# Reading a minibinder interface through its substitutions

The target is a cytotoxic translational repressor of a toxin-antitoxin stability system from Bacteroidota: MSFEVVITPVFKKLFKKLTKKYPSLKNELEVLIEKLSEEPDFGIPLGQNLYKIRISISSKNRGKSGGARVISFMLRREEEVYLVYIYDKSELDNLTKDEINSIIIELGLK

The starting design is a minibinder of 65 residues: QPGWIRLTAARLRRKLERYQRRAARYGIPNVTAADVLDFIDDTGIGADGDDPSEAEAEAFARYRQ

The predicted pose of the binder on its target:
């Protein structure tokens, strides 16, 4: 059983910007897609089929907590996992549930 | 939907294998998933295809040159 991973326009724009800043992230995308295809509920559950996934940024200096965070939206019936958002933990704390829901609505997923 | 890219692990692996093989003929080593996304985003080629064709892989190789 393998879930389809869907790269949303919001995620794609942010990912491209972040990989310009941290080139090592280019190597993490395949790993993430492979993981989510097999384990669609991977990460810290945020409720309402949303998950937060930690991604290493090896090009960042040591001593910084966290790397990047990915927000996913999982639809088990449809066997799909959407990559909704990505951010640098050192530049943005956490998205609120309301902020995530606004993004989901903007994408037409709800 | 325009701008949305759908992949399974198997489809991504097949794209990476086919793109890498063709790109190597042009001296382009290390093809990543990010390179695949950039290609699909810029060209629209391969966005919803099943198996990558030889023409698709050739288009990628030329895009990277």
């Amino acid at each position: 059983m393998s879930f389809e991973v869907v790269i949303t326009p919001v995620f794609k724009k942010l990912f491209k910007k972040l990989t310009k800043k941290y080139p090592s992230l280019k190597n993490e995308l395949e790993v993430l897609i492979e993981k989510l295809s097999e384990e669609p509920d991977f990460g810290i559950p945020l409720g309402q089929n949303l998950y937060k996934i930690r991604i290493s940024i090896s090009s960042k200096n040591r001593g910084k907590s966290g790397g990047a965070r990915v927000i996913s939206f999982m639809l088990r019936r449809e066997e799909e996992v959407y990559l909704v958002y990505i951010y640098d933990k050192s530049e943005l704390d956490n998205l609120t549930k309301d902020e995530i829901n606004s993004i989901i609505i903007e994408l037409g997923l709800k | 939907q325009p701008g949305w890219i759908r992949l399974t692990a198997a489809r991504l692996r097949r794209k990476l294998e086919r793109y890498q093989r063709r790109a190597a003929r042009y001296g382009i080593p290390n093809v990543t998933a990010a390179d695949v996304l950039d290609f699909i985003d810029d060209t629209g080629i391969g966005a919803d295809g099943d198996d990558p064709s030889e023409a698709e892989a050739e288009a990628f190789a030329r895009y990277r040159q």

The site spans the target's first strand, around E4 to I7, and the helices that carry K12 to K16 and K26 to S37. The binder lays a short strand alongside the target's, with a loop at either end, and sets its first and second helices against the target's helical surface. Every structure and every change in binding described here comes from computation, and none has been measured. Each trial modifies the template, meaning the best design so far.

1. What does A9→T do in the binder's first helix? Computed binding goes down sharply. Alanine rests against the target's E34 and makes a backbone hydrogen bond to S37. Threonine still hydrogen-bonds to S37 but loses the packing on E34. Its branched side chain may be too bulky here, and it is also less suited to a helix.

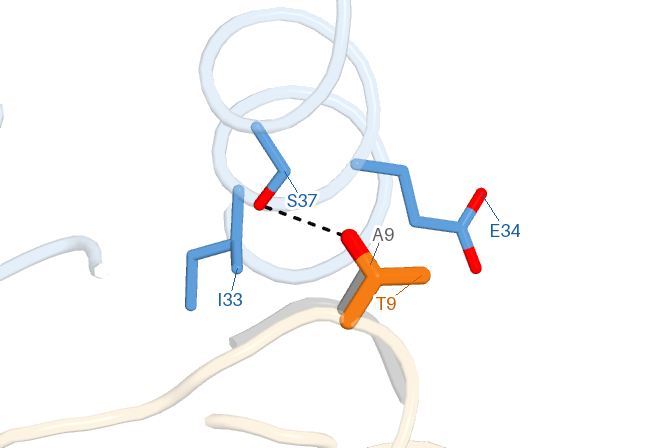
A9→T is shown near the target's I33, E34 and S37, with the old side chain gray, the new one orange and target residues blue. Dashes in these pictures mark polar contacts in a single prediction; the text counts only contacts that most of the models share.

2. How does R25→E, further along that helix, affect the design? The modelled interaction gets stronger. Neither residue makes lasting contact with the target, so the interface offers no direct explanation. Reversing the charge might ease repulsion within this arginine-rich helix. R25→E is carried forward in the new template.

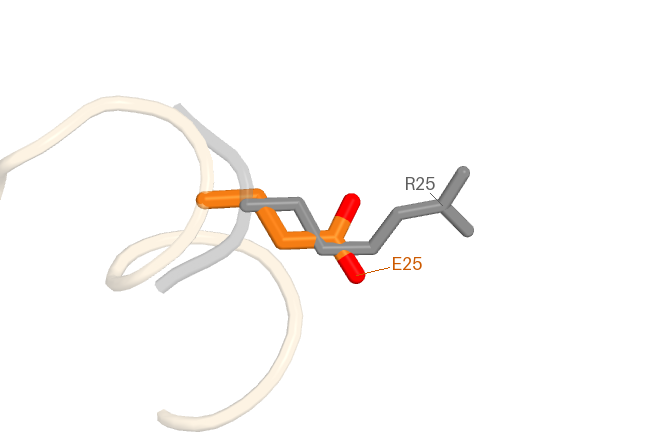
R25→E is shown, with no target residue close enough to draw.

3. What happens with D38→E in the binder's second helix? This variant is expected to be a weaker binder. Aspartate only grazes the target's K16, and glutamate, with the same charge and a longer reach, finds no consistent partner. So faint a contact hardly explains the decline.

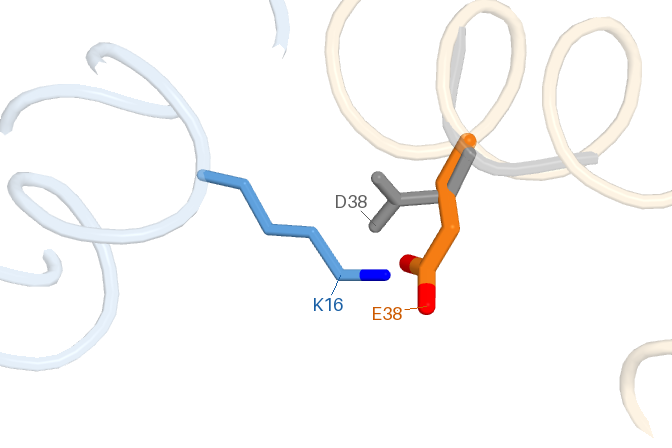
D38→E is shown beside the target's K16.

4. And D50→K, in a binder loop? Computed binding goes down. Position 50 stays clear of the target with either residue, although the binder's T8 stops packing against the target's E4. Any effect is presumably indirect, through the binder's shape or overall charge.

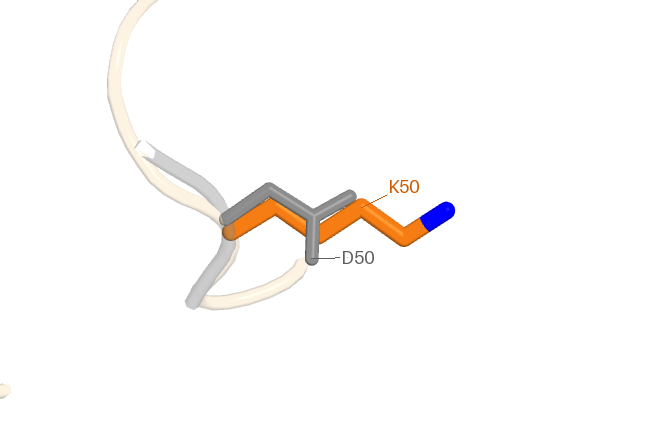
D50→K is shown, with no target residue within drawing range.

5. What comes of pairing I5→S in the binder's strand with R13→Q in its first helix? The modelled interaction gets much weaker, and the variant cannot be placed reliably on the target. In the template, I5 pairs its backbone with the target's I7 and packs against it, while R13 forms a salt bridge with the target's E34. Serine gives up hydrophobic surface and glutamine gives up charge, but their effects cannot be separated.

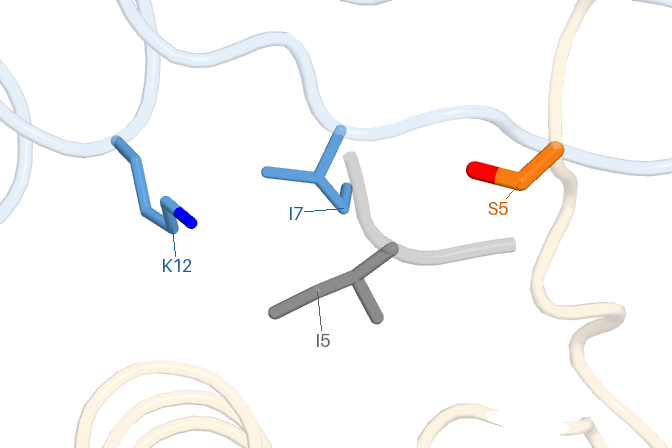
I5→S is shown near the target's I7 and K12, with the variant laid onto the template's pose.

6. What about tyrosine at both positions, I5→Y and R13→Y? Computed binding falls a long way. Y5 keeps the backbone bond and packing with the target's I7, and Y13 replaces the salt bridge to E34 with a hydrogen bond and packing. Elsewhere, the binder's R6 and A33 gain hydrogen bonds, while its G3, T8 and L16 lose their contacts. The rings may shift how the binder sits, though this trial cannot assign the cost to either.

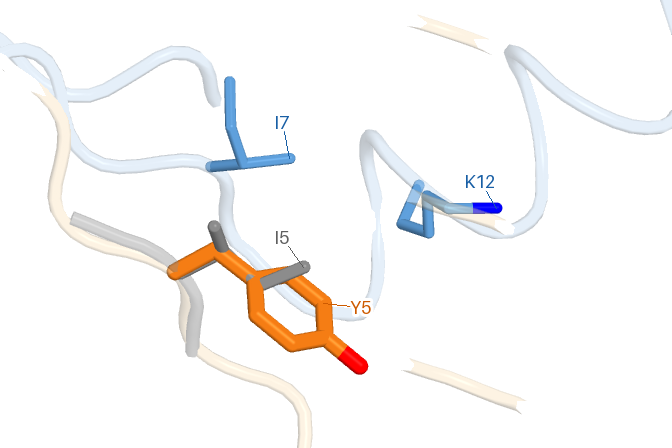
I5→Y is shown with the target's I7 and K12.

7. How do W4→F, just before the binder's strand, and L37→F, in its second helix, fare together? The result is expected to be a weaker binder. W4 lies across the target's V6, T8, P9, Y82, L107 and L109, and the smaller phenylalanine no longer reaches L109. F37 keeps leucine's contact with the target's L29 but trades I7 for I33. The binder's R6 also gains a hydrogen bond to Y82. A poorer fit at either hydrophobic patch could be responsible.

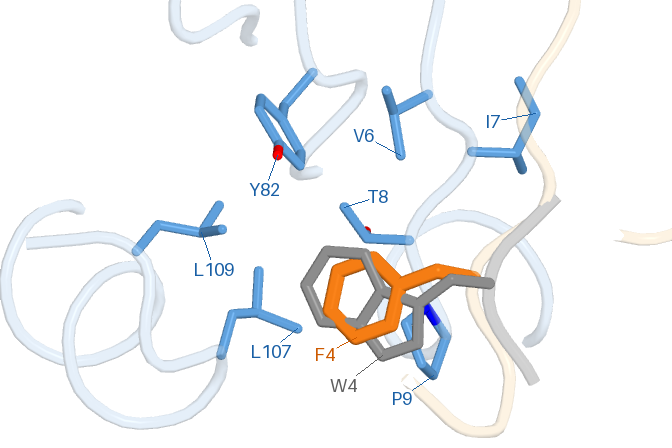
W4→F is shown among the target's V6, T8, P9, Y82, L107 and L109.

8. What is the effect of I45→A in a binder loop? Computed binding stays about the same, and the template is unchanged. Neither side chain engages the target. The binder's D41 gains a salt bridge with the target's K16, while its R11 loses one with E4. Trimming this loop residue appears to be tolerated.

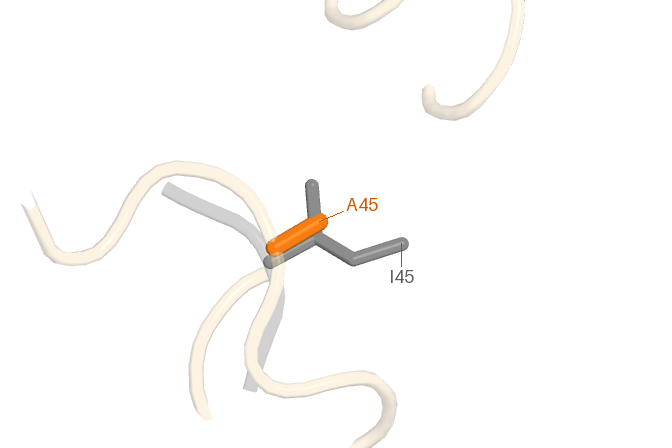
I45→A is shown, with no target residue near enough to appear.

9. What if R13→Y is combined with D38→E? The modelled interaction gets far weaker. Y13 packs on the target's E30 and E34 and hydrogen-bonds to E34, but cannot form arginine's salt bridge. E38 merely brushes the target's K16, and the binder's T8 loses its packing on E4. Since D38→E alone gave a smaller predicted loss, tyrosine probably adds to the cost, perhaps because a neutral ring suits this acidic surface less well.

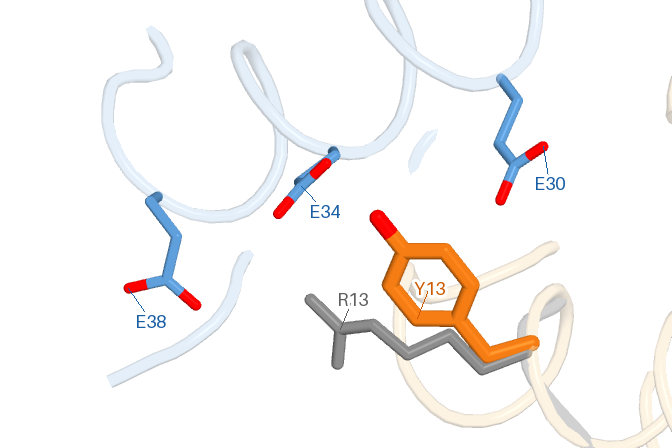
R13→Y is shown facing the target's E30, E34 and E38.

10. Where does A33→V, in the second helix, take the design? Computed binding drops steeply. Valine touches the target's L29 and E30 just as alanine does, but the binder's L37, a turn away, loses contact with the target's I7. The extra methyl groups may act as a wedge, holding the helix off the surface.

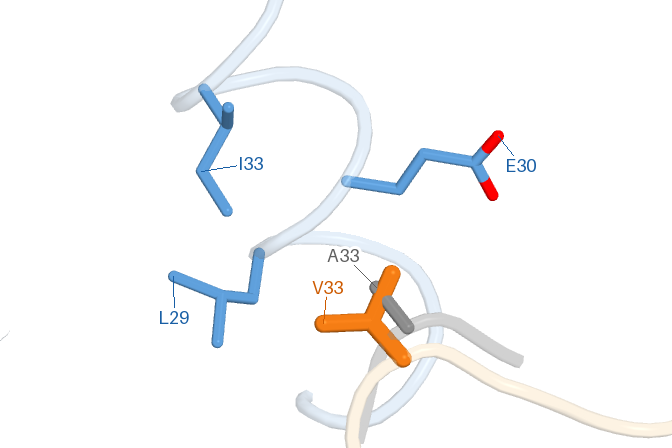
A33→V is shown against the target's L29, E30 and I33.

11. What follows from R6→Q in the binder's strand? The variant is expected to be a much weaker binder, and no dependable bound arrangement emerges. Arginine packs along the target's E4 and V6 and forms salt bridges with E4 and E80. Glutamine is shorter and uncharged, so the likely cause is the loss of a positive charge that can reach these glutamates.

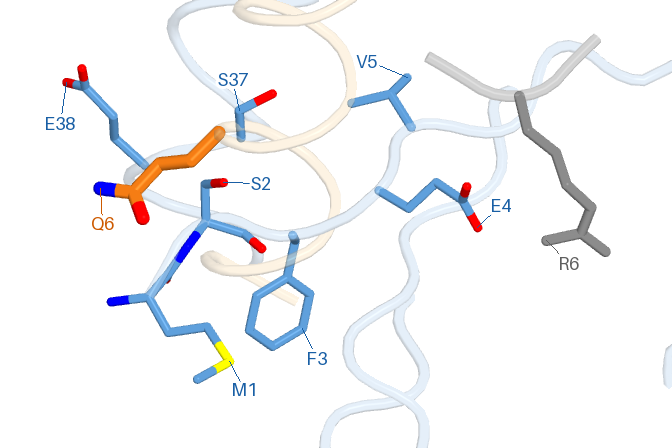
R6→Q is shown near the target's F3, E4 and V5, with the variant superimposed on the template's pose.

12. How does the first helix respond to A9→S? Computed binding goes down, though less than with threonine. Serine keeps both the packing on the target's E34 and the backbone bond to S37, so the contacts do not account for the loss. Both replacements add a hydroxyl and favor a helix less than alanine does, and threonine's extra bulk may explain its larger penalty.

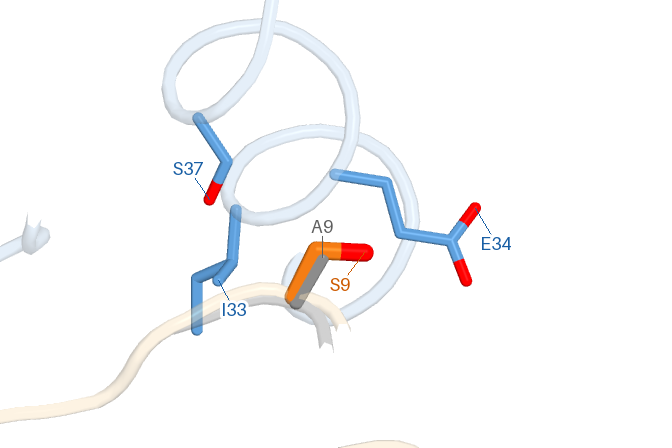
A9→S is shown with the target's I33, E34 and S37.

13. What does L7→V do to the binder's strand? The modelled interaction gets weaker. The backbone hydrogen bond to the target's V5 survives and valine adds packing on I33, but the binder's R11 loses its salt bridge to E4. Branching closer to the backbone may alter how the strand and the following helix settle.

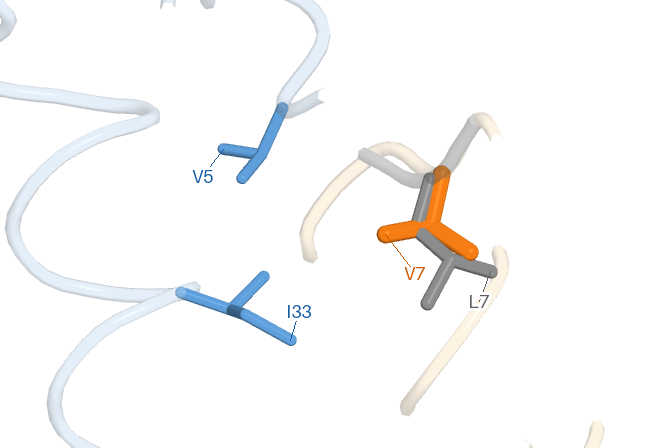
L7→V is shown next to the target's V5 and I33.

14. And a larger residue there, L7→Y? Computed binding goes down heavily. Tyrosine keeps the backbone bond to the target's V5 and packs on its I7 and I33. The binder's D35 and D41 gain salt bridges to K26 and K16, while its T8 comes away from E4. Both replacements for L7 add contacts and still do worse, which suggests that leucine's shape fits this space better.

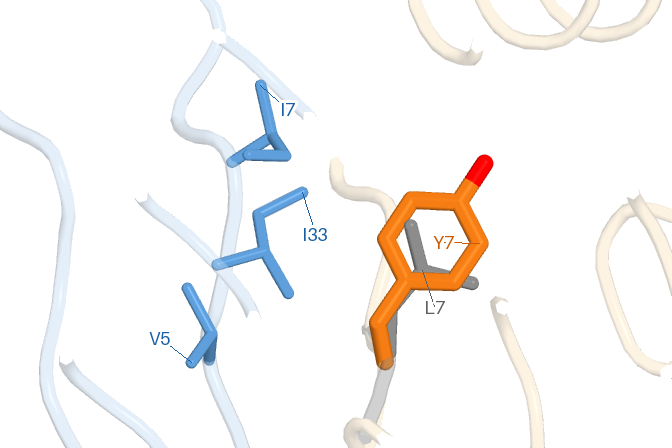
L7→Y is shown with the target's V5, I7 and I33.

15. What happens with T8→W, in the turn between the binder's strand and first helix? The modelled interaction gets much weaker, and the binder's position becomes uncertain. Threonine packs against the target's E4 and is a residue well suited to capping the start of a helix. Tryptophan may crowd the turn, remove that cap, or both.

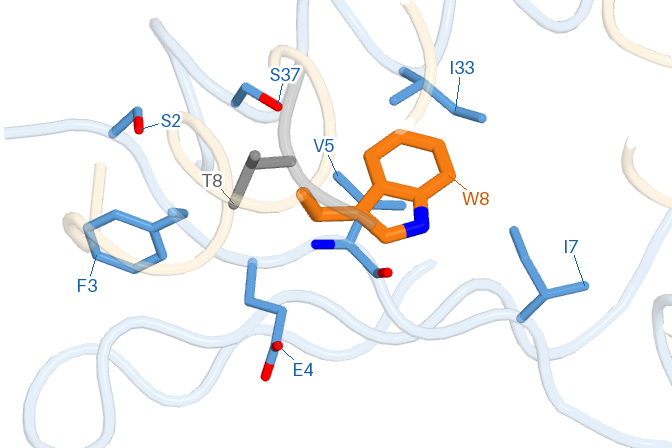
T8→W is shown near the target's F3, E4, V5 and S37, with the variant placed on the template's pose.

16. What does I5→Y do by itself? It is expected to give a weaker binder. Backbone pairing and packing with the target's I7 persist. The binder's T32, D35 and D38 gain contacts with target lysines, but its G3 and D41 lose a hydrogen bond and packing, respectively, at K12, and T8 leaves E4. Isoleucine's compact shape probably suits the strand better. The decline is smaller than in trial 6, again suggesting that R13→Y carries its own cost.

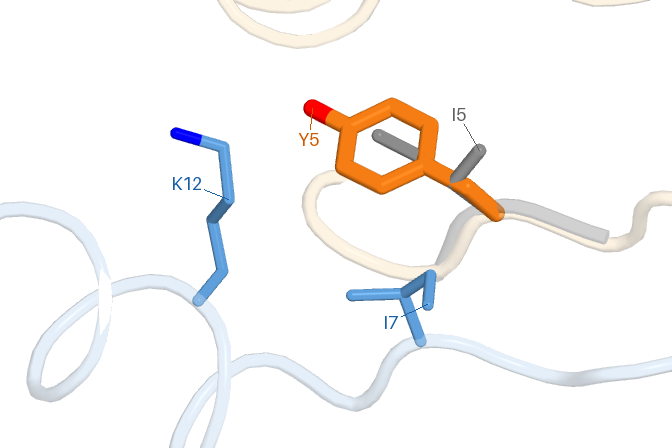
I5→Y is shown beside the target's I7 and K12.

17. How does the design fare with E17→R in the first helix and D41→F in the second? Computed binding goes up. Position 17 has no regular target contact before or after. D41 packs on the target's K12 and forms a salt bridge with it, whereas F41 nestles among I7, K12, F15, K16 and L29 and makes a backbone hydrogen bond to K12. The binder's L37 gains packing on E30 and I33, and its D38 on K26, while G3, L12 and R13 lose their contacts with K12, E30 and E34, respectively. Filling a pocket of hydrophobic residues and lysine carbon chains is a plausible source of the gain, but neither substitution is tested alone. Both enter the template.

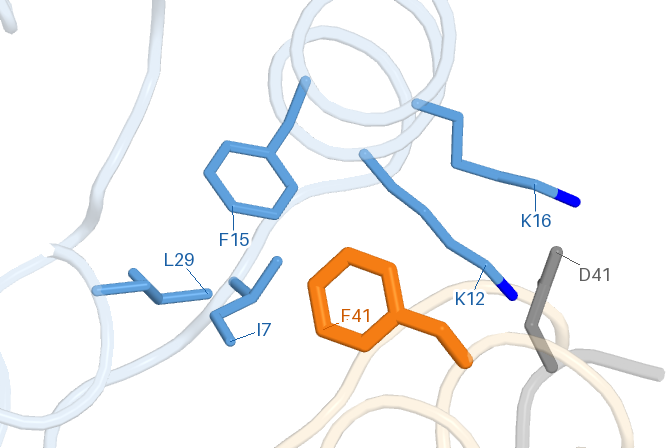
D41→F is shown among the target's I7, K12, F15, K16 and L29.

18. What does L37→E do in this template? The modelled interaction gets far weaker. Leucine packs on the target's L29, E30 and I33, and glutamate retains only L29. A negative charge is probably costly on this largely hydrophobic patch, especially beside the acidic E30.

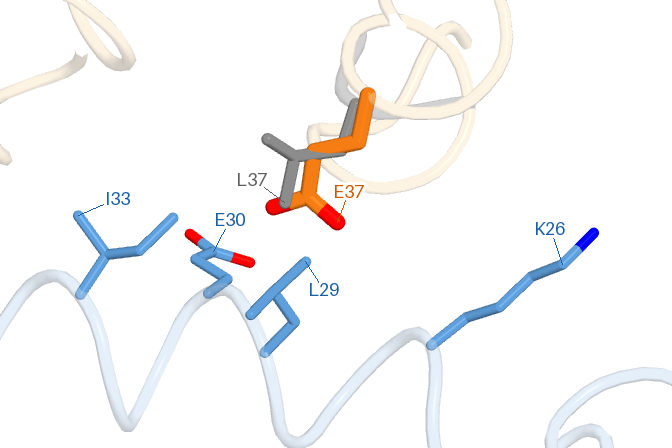
L37→E is shown with the target's K26, L29, E30 and I33.

The best design overall is the template from trial 17, which carries R25→E, E17→R and D41→F. It is expected to be a much stronger binder than the starting design, and its interface is modelled with confidence.

Its sequence is: QPGWIRLTAARLRRKLRRYQRRAAEYGIPNVTAADVLDFIFDTGIGADGDDPSEAEAEAFARYRQ

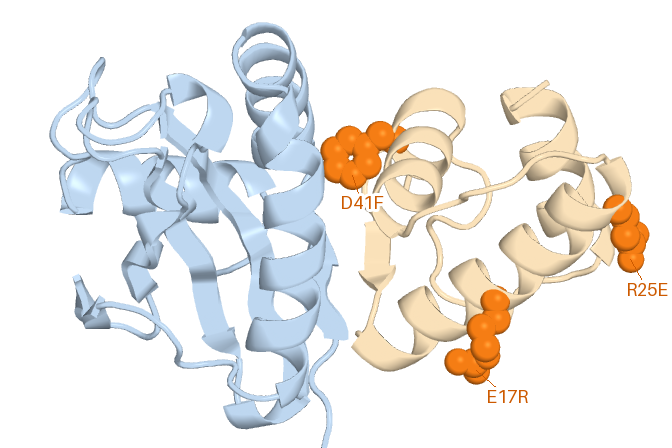
The final complex shows the target in pale blue and the binder in pale orange, with side chains that differ from the start as orange spheres.

For this target, the predictions favor a binder strand that pairs with the target's V5 and I7, using isoleucine at binder position 5 and leucine at 7. Between them, R6 supplies a long, positive side chain for the target's E4 and E80. At the ends of the strand, W4 covers the patch around the target's Y82, L107 and L109, and a small threonine at 8 sits against E4.

On the binder's helices, the predictions favor alanine at 9 and 33, where the surfaces appear to meet closely, and leucine at 37 against the target's L29 and I33. Phenylalanine at 41 fills the pocket by the target's F15, although its predicted benefit is seen only together with R17. Arginine looks preferable to tyrosine at 13, even though its salt bridge is absent from the final design. Aspartate, which ends up paired with the target's K26, does better at 38 than glutamate did in the earlier template.

The changes to avoid are tyrosine in the strand, tryptophan at 8, larger residues at 9 or 33, loss of the charge at 6 and an acid at 37. Charges away from the interface also deserve attention, since the predictions favor glutamate over arginine at 25 and aspartate over lysine at 50.